Mutational analysis of a minibinder against a PqqD family peptide chaperone

The target was an HPr-rel-A system PqqD family peptide chaperone from Burkholderiales, or possibly one domain of it: MRWRSAPDDEFLWAEWDREFVVFHRPSGQTHFVNAASAALLREILLEPMDALDASRALAAQSPDATDPDADFARYVFGLLVRFEELGLVVRVSP

The starting design was a 64-residue minibinder: MNIIIVIAPLSGKIPAPFEKKENMSKEELRKELEKSGLEEDSIEKLIKALSEGSADIVTLRFKQ

Here is the predicted structure of the unmutated complex.
């Protein structure tokens, strides 16, 4: 399973200190997100990725860019499912 | 000093992110968030996220 972010023009972002807020126009919902979620939505998922590739890309933004373990990949998978449920990402066929 | 600013539900505008005050108690933060028109469970989730600094995503609901 692969996901990518919804079209960029569906999002309005605000950033204050290290906190992120996004307004999703089609749903009318506002979300407070951490830096990991913001990086996934704004940068990493601009191209379709599965949970493992997304977890590697997210981990690579750390100074200790090592392969993520299965727990980290599972965590990112859960985020992608939540994002899809909220309409923030769309599933792309394998 | 950080000032918390939360704008009520928007007609297509982003609510201003809030900036928590250093040393603000949870009760003080709750009172400020109540001014934003957020539903109570959104306020509690947001207080938890700001206190712990680790919430992935919190969907904010505003009172109608």
């Amino acid at each position: 399973m692969r996901w990518r972010s919804a079209p960029d023009d569906e999002f309005l972002w605000a950033e204050w200190d290290r906190e992120f807020v996004v307004f999703h126009r089609p749903s009318g919902q506002t979300h407070f997100v951490n830096a990991a979620s913001a990086a996934l939505l704004r940068e990493i998922l601009l191209e379709p990725m599965d949970a493992l590739d997304a977890s590697r890309a997210l981990a690579a933004q750390s100074p200790d860019a090592t392969d993520p373990d299965a727990d980290f990949a599972r965590y990112v998978f859960g985020l992608l499912v939540r994002f899809e449920e909220l309409g923030l990402v769309v599933r792309v066929s394998p | 000093m950080n000032i918390i600013i939360v704008i009520a539900p928007l007609s297509g505008k982003i609510p201003a992110p809030f900036e928590k005050k250093e040393n603000m108690s949870k009760e003080e933060l709750r009172k400020e968030l109540e001014k934003s028109g957020l539903e109570e469970d959104s306020i509690e989730k947001l207080i938890k996220a700001l206190s712990e600094g680790s919430a992935d995503i919190v969907t904010l609901r505003f009172k109608q």

The site comprised a target strand running from Q29 to V33 and the surfaces beside it. Binder residues 56 to 60 paired with this strand, forming backbone hydrogen bonds to target N34, F32 and T30. Binder I57 lay among target H31, V33, F83 and L86, while L46 and L50, on binder helix 3, covered target F32. Binder helix 1 met target W16 through P17 and E19.

All structures were predictions, and each effect was judged by scoring the modelled interface, with nothing measured in a laboratory. Every mutation was in the binder, and each variant was made from and compared with the best design so far, termed the parent.

1. S36->V + D56->P scored above the starting design. Position 36, in helix 2, had no stable target contact with either side chain. In the loop before the binder strand, P56 kept the backbone hydrogen bonds to target N34 and S37 and the packing against L79, but gave up the aspartate's additional bond to N34 and its contacts with Y75. The pose shifted, bringing binder P15 against target F23. Proline may have stiffened the entry to the strand, although neither mutation was tested alone. This variant became the parent.

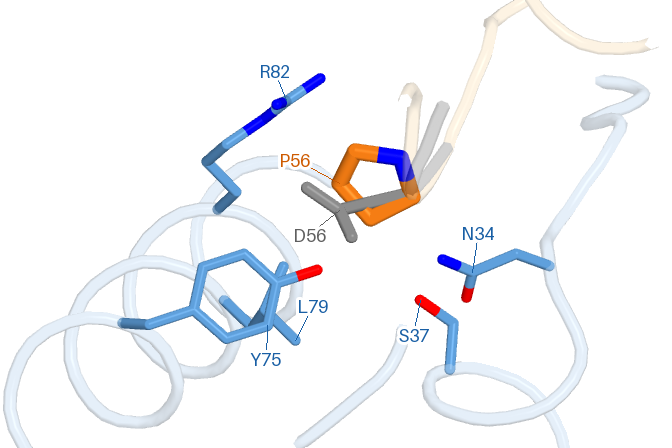
D56->P near target N34, S37, Y75, L79 and R82, with the old side chain in gray, the new one in orange and target residues in blue. Dashes in these pictures mark polar contacts in a single prediction; the description keeps to bonds found in a majority of the models.

2. L46->Q + I57->V decreased predicted affinity, and the variant could not be placed reliably on the target. In the parent, L46 of helix 3 rested on target F32, and I57 of the strand filled the largely hydrophobic space among target H31, V33, F83 and L86. Glutamine added polarity at the first site and valine removed a carbon at the second, so either could have been responsible. The parent was retained.

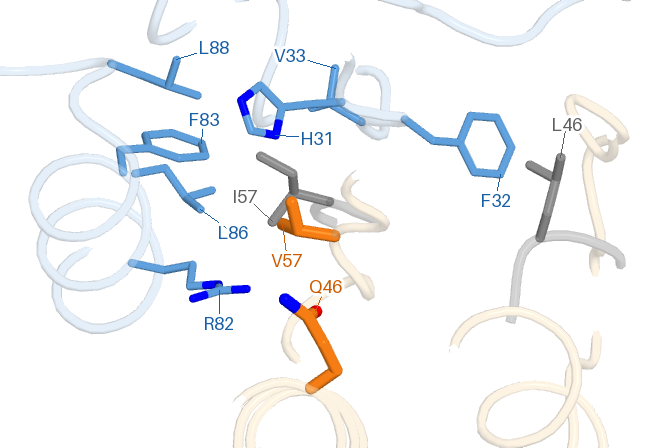
I57->V and L46->Q with target H31, F32, V33, F83 and L86.

3. L46->F + I57->E + T59->I + L60->Y scored far below the parent and was discarded. No dependable binding mode emerged, leaving only the old contacts to interpret. Glutamate would have put a charge in the hydrophobic site of I57, and isoleucine could not reproduce the hydrogen bond from strand residue T59 to target H31. The aromatic rings at 46 and 60 added bulk where leucines had met target F32 and T30, respectively. These effects could not be separated.

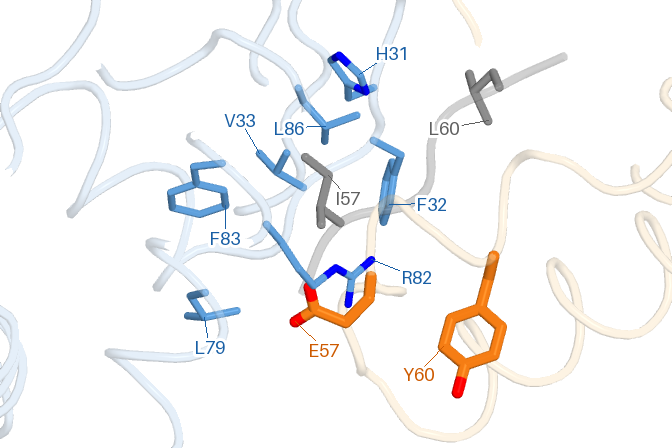
I57->E and L60->Y, superimposed on the parent's pose, with target H31, F32, V33, F83 and L86.

4. V58->L + T59->L was greatly inferior by the score and was not kept. Both positions lay in the binder strand, where V58 had paired through its backbone with target F32, and T59 had both touched and hydrogen-bonded to target H31. The variant's placement was uncertain. Valine and threonine are beta-branched and favor extended backbones, so the leucines may have weakened the strand as well as removing the threonine hydroxyl.

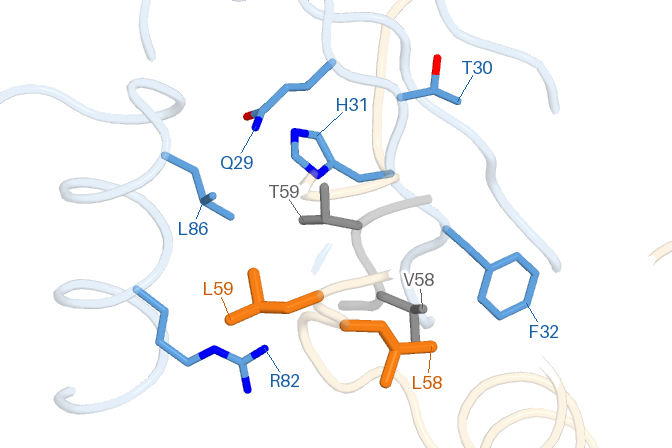
T59->L and V58->L, overlaid on the parent's pose, beside target Q29, T30, H31 and F32.

5. With P56->Y, the modelled interface deteriorated. The parent's proline had sat against target L79, its backbone bonded to target N34 and S37, whereas tyrosine gave no trustworthy pose. The large ring may have fitted this corner poorly, or the loop may have needed the restraint of proline. P56 was retained.

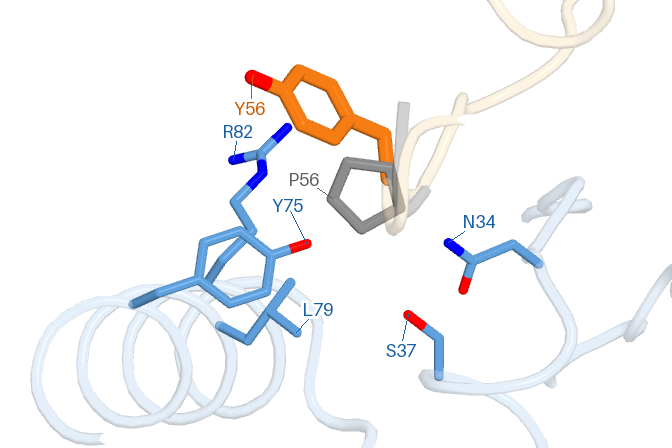
P56->Y with target N34, S37, Y75, L79 and R82.

6. M1->I scored about level with the parent. Neither side chain at the binder's N terminus made a lasting contact with the target, consistent with a neutral exchange of one hydrophobic residue for another. The mutation was not carried forward.

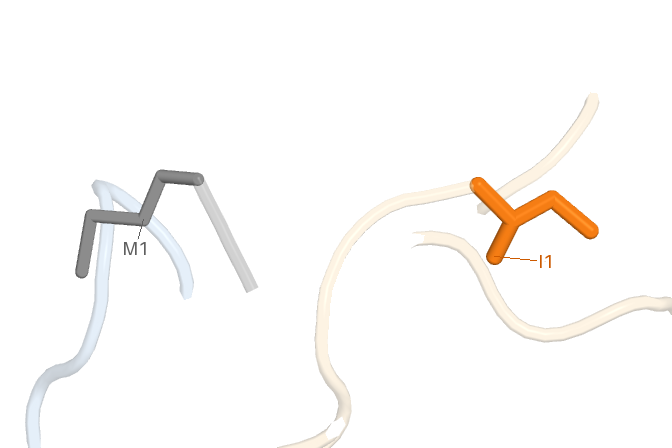
M1->I, with the parent superimposed on the new pose and no target residue near enough to draw.

7. E22->K left predicted affinity essentially unchanged. This loop position engaged the target neither before nor after the mutation, which probably explained why even a charge reversal mattered so little. The parent kept E22.

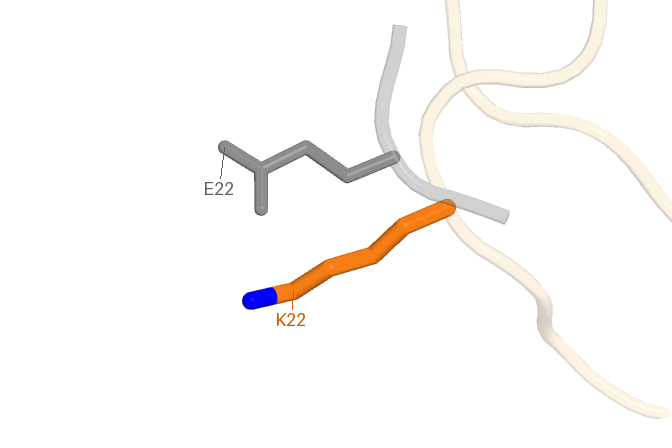
E22->K, with no target residue within drawing range.

8. A8->Q + S11->F + F18->L + E19->K improved the modelled interface. All four positions lay in helix 1, and none had a persistent target contact in the parent, where E19 no longer rested on target W16. In the shifted pose, L18 packed against W16, while binder P15 left target F23. Q8, F11 and K19 made no stable contacts. Leucine against the broad indole ring was a plausible source of the gain, but the four mutations were tested only as a group. All were carried forward.

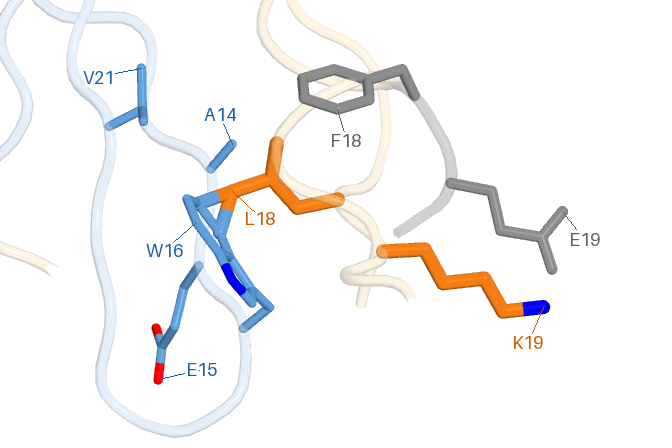
F18->L and E19->K near target A14, E15, W16 and V21, with the parent overlaid on the new pose.

9. P15->K produced a large increase in predicted affinity. The proline had made no stable target contact in the parent, whereas the lysine lay against target W16. The pose moved again and more of helix 1 engaged, with binder F11 reaching target L12 and F23, and binder I14 reaching target V21. Proline lacks the amide hydrogen needed for regular helical bonding, so its removal may have let the helix settle along these hydrophobic strand residues. This variant became the parent.

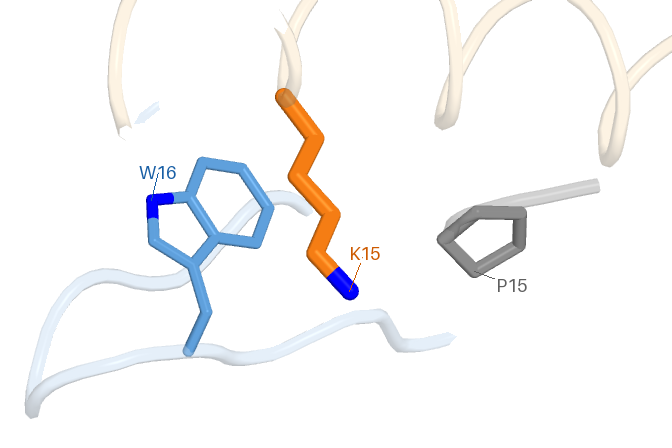
P15->K beside target W16, with the parent superimposed on the new pose.

10. L46->Q, this time alone, scored far below the parent. The leucine had covered target F32, and with glutamine no reliable complex was predicted. A polar amide was presumably a poor substitute against the phenyl ring, and it may also have disturbed the packing of helix 3 within the binder. This suggested that the same mutation had contributed to the decline of variant 2, though on a different parent. L46 stayed.

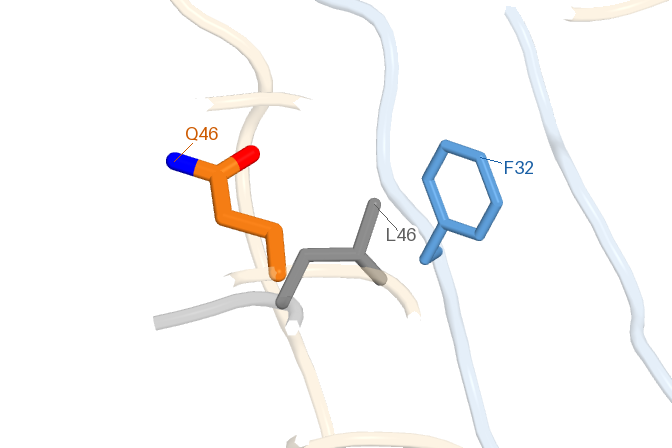
L46->Q next to target F32.

11. L10->I was inferior by the score and was dropped. In helix 1, L10 had only grazed target T30. Isoleucine made no consistent contact, although binder I3 gained one with target L12. Beta-branched residues suit helices less well than leucine does, but the small contact changes did not clearly explain the result.

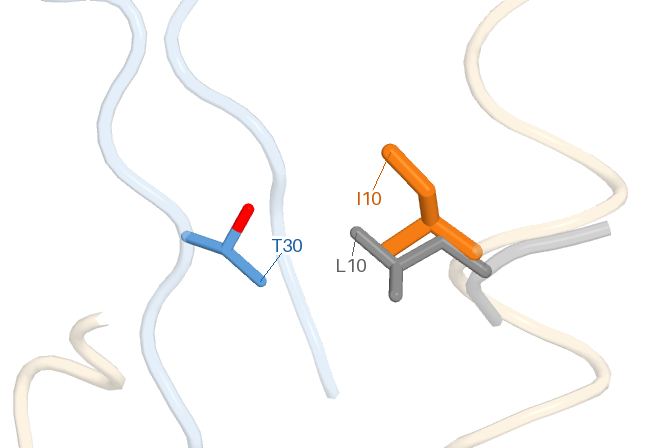
L10->I with target T30.

12. For P56->L + F62->Q, predicted affinity decreased sharply. Both were loop residues: P56 had adjoined target N34, S37 and L79, and F62 had made marginal contact with target T30. The variant had no well-defined pose. Together with variant 5, this was consistent with position 56 disfavoring larger side chains, but the loss of the aromatic ring at 62 could also have mattered. Neither mutation was kept.

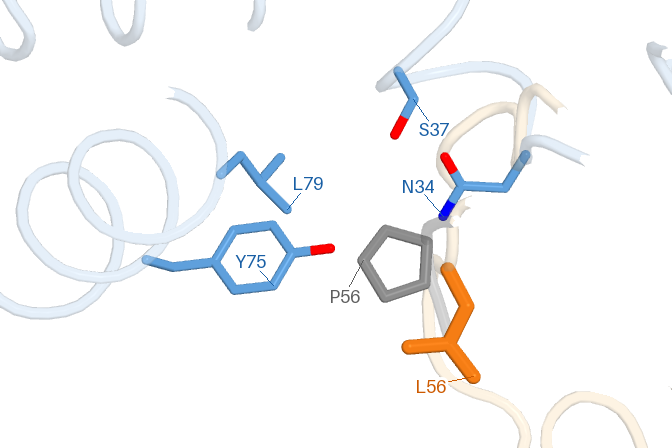
P56->L, placed on the parent's pose, with target N34, S37, Y75 and L79.

13. L46->F + T59->S caused the modelled interface to deteriorate markedly. The parent's contacts, L46 with target F32 and T59 with target H31, could not be followed into the variant because its placement was unreliable. Phenylalanine preserved hydrophobicity but changed size and shape, while serine preserved the hydroxyl but lost the methyl branch. Chemical similarity was apparently insufficient at one or both positions, and the parent stood.

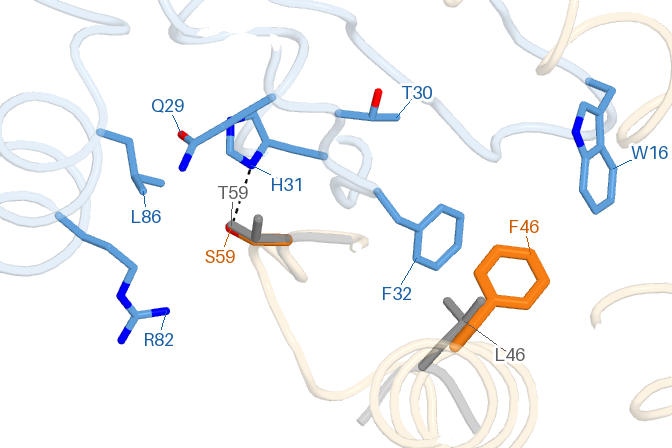
T59->S and L46->F with target W16, Q29, T30, H31 and F32.

14. I7->V + L46->S + I57->Q + L60->N was far inferior by the score. In the parent, I7 of helix 1 had touched target L12 and F23, L46 had covered target F32, and I57 had occupied the site by target V33, F83 and L86. L60, just beyond the strand, had lain against target T30 and F32. Shortening the first side chain and making the others polar probably removed much of this nonpolar packing, and no credible pose remained. The loss could not be assigned to one mutation, and all were discarded.

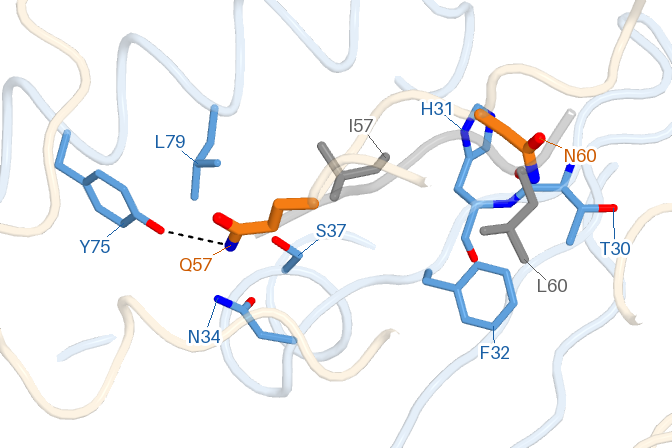
I57->Q and L60->N with target T30, H31, F32, N34 and L79.

15. I7->A + F11->A + A55->D + V58->A greatly decreased predicted affinity. Binder I7 and F11 had shared target L12 and F23, with F11 also reaching target A14 and V21, a surface that alanines would be expected to cover poorly. The backbone bond from V58 to target F32 was possible in principle with alanine, but alanine favors strands less. Loop residue A55 had no regular target contact. With several changes and no secure pose, the cause remained unresolved, and the parent was retained.

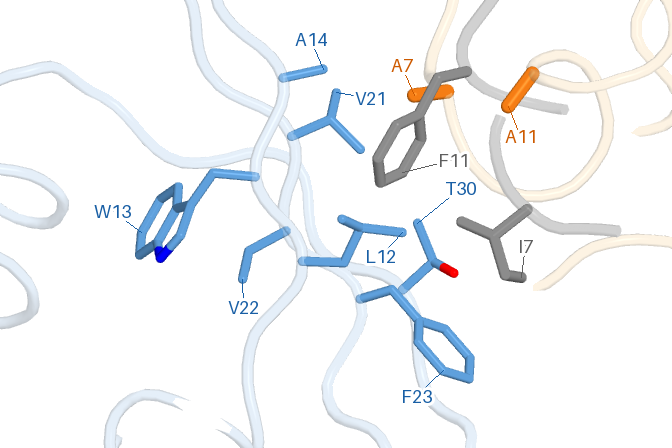
F11->A and I7->A, overlaid on the parent's pose, with target L12, W13, A14, V21 and F23.

16. L50->R scored far below the parent. This helix 3 residue exchanged its packing on target F32 for contact and a salt bridge with target E19. Elsewhere, binder K15 and K19 lost their contacts with target W16, and binder L18 lost its contact with target F32. The new ion pair apparently could not compensate for poorer coverage of the two aromatic residues, and L50 was kept.

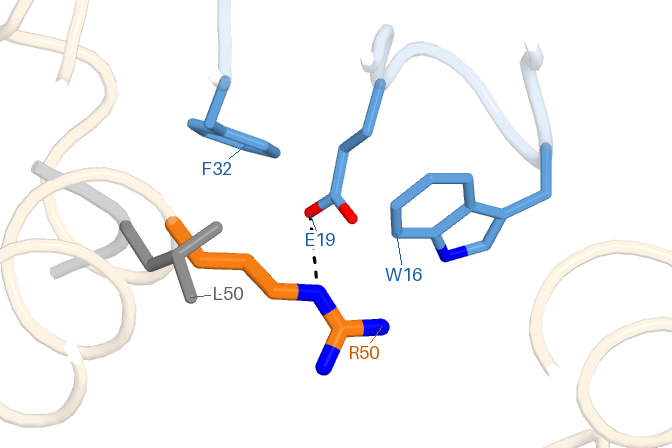
L50->R with target W16, E19 and F32.

17. K15->A + K21->R was superior by the score. Both helix 1 positions kept their partners: alanine still packed on target W16, and arginine formed a salt bridge with target E19, as lysine had. Binder I14 lost its contact with target V21. The contacts therefore did not explain the gain, which might have reflected alanine's helix preference or the pairing of guanidinium with carboxylate. The tolerance of alanine suggested that variant 9 had benefited more from losing proline than from gaining a charge. Both mutations were carried forward.

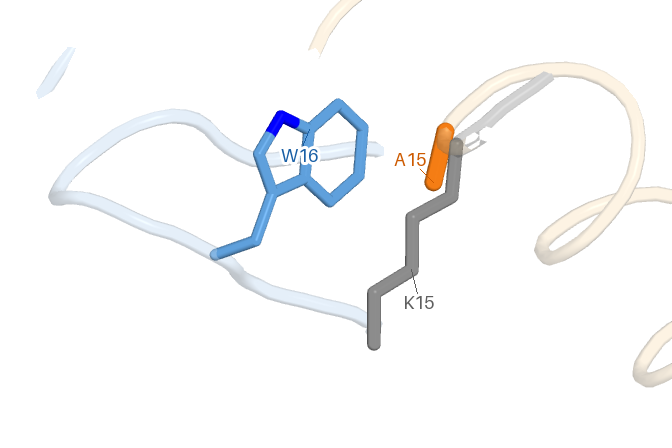
K15->A beside target W16.

18. With L18->N + K19->T + S54->Q + L60->M, the modelled interface deteriorated severely. In helix 1, L18 had contacted target W16 and F32 and K19 had rested on W16, but their shorter or more polar replacements held no stable contacts. Loop residue Q54 only brushed target N34. M60 kept the backbone bond to target T30 and packed against V21, T30 and H31, but no longer F32. As the pose shifted, binder I7 left target L12 and F23, and binder F11 left L12. Binder I4 instead met target F23, and binder Q8 met target A14 and W16. Lost packing around W16 and F32 was a plausible cause, though not an isolated one, and the variant was discarded.

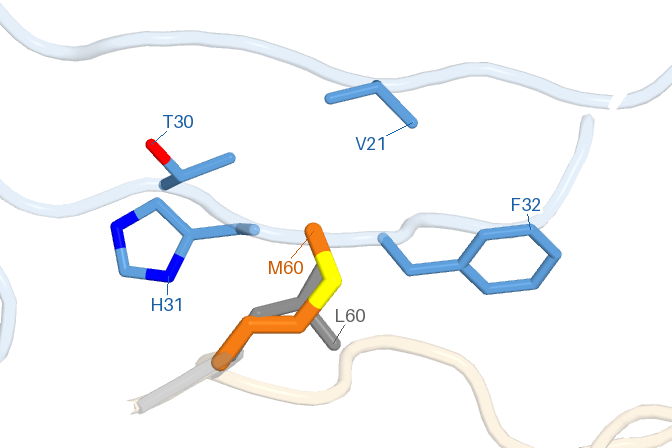
L60->M with target V21, T30, H31 and F32.

The best design was variant 17, which scored far above the start and had a confidently predicted interface. It carried A8->Q + S11->F + P15->A + F18->L + E19->K + K21->R + S36->V + D56->P.

Its sequence was: MNIIIVIQPLFGKIAAPLKKRENMSKEELRKELEKVGLEEDSIEKLIKALSEGSAPIVTLRFKQ

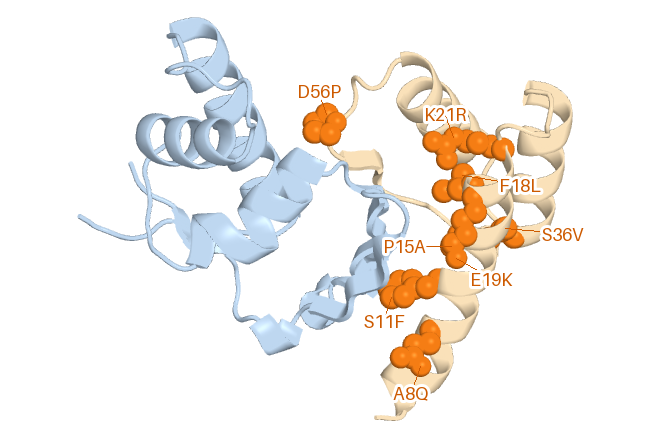
The final complex, with the target in pale blue, the binder in pale orange and side chains that differ from the start as orange spheres.

Overall, the predictions favored a short binder strand and its flanking residues paired with the backbone of target T30, F32 and N34. The preferred segment had proline at 56, isoleucine at 57 in the hydrophobic site by target V33, F83 and L86, beta-branched valine at 58, threonine at 59 bonded to target H31, and leucine at 60. Evidence for positions 57 to 60 came only from combined mutations. Single mutations gave firmer support to leucines at 46 and 50, covering target F32.

The predictions also favored a helix 1 lying along the target's strands, with hydrophobic I3, I4, I7 and F11 over the patch around target L12 and F23. Binder A15, L18 and K19 supplied aliphatic packing around target W16, and binder R21 offered a positive charge to target E19. The features to avoid were proline at 15, bulky residues at 56, polar or charged replacements for the leucines on target F32 and, less certainly, for I57, and any salt bridge gained at the expense of packing on target W16 and F32.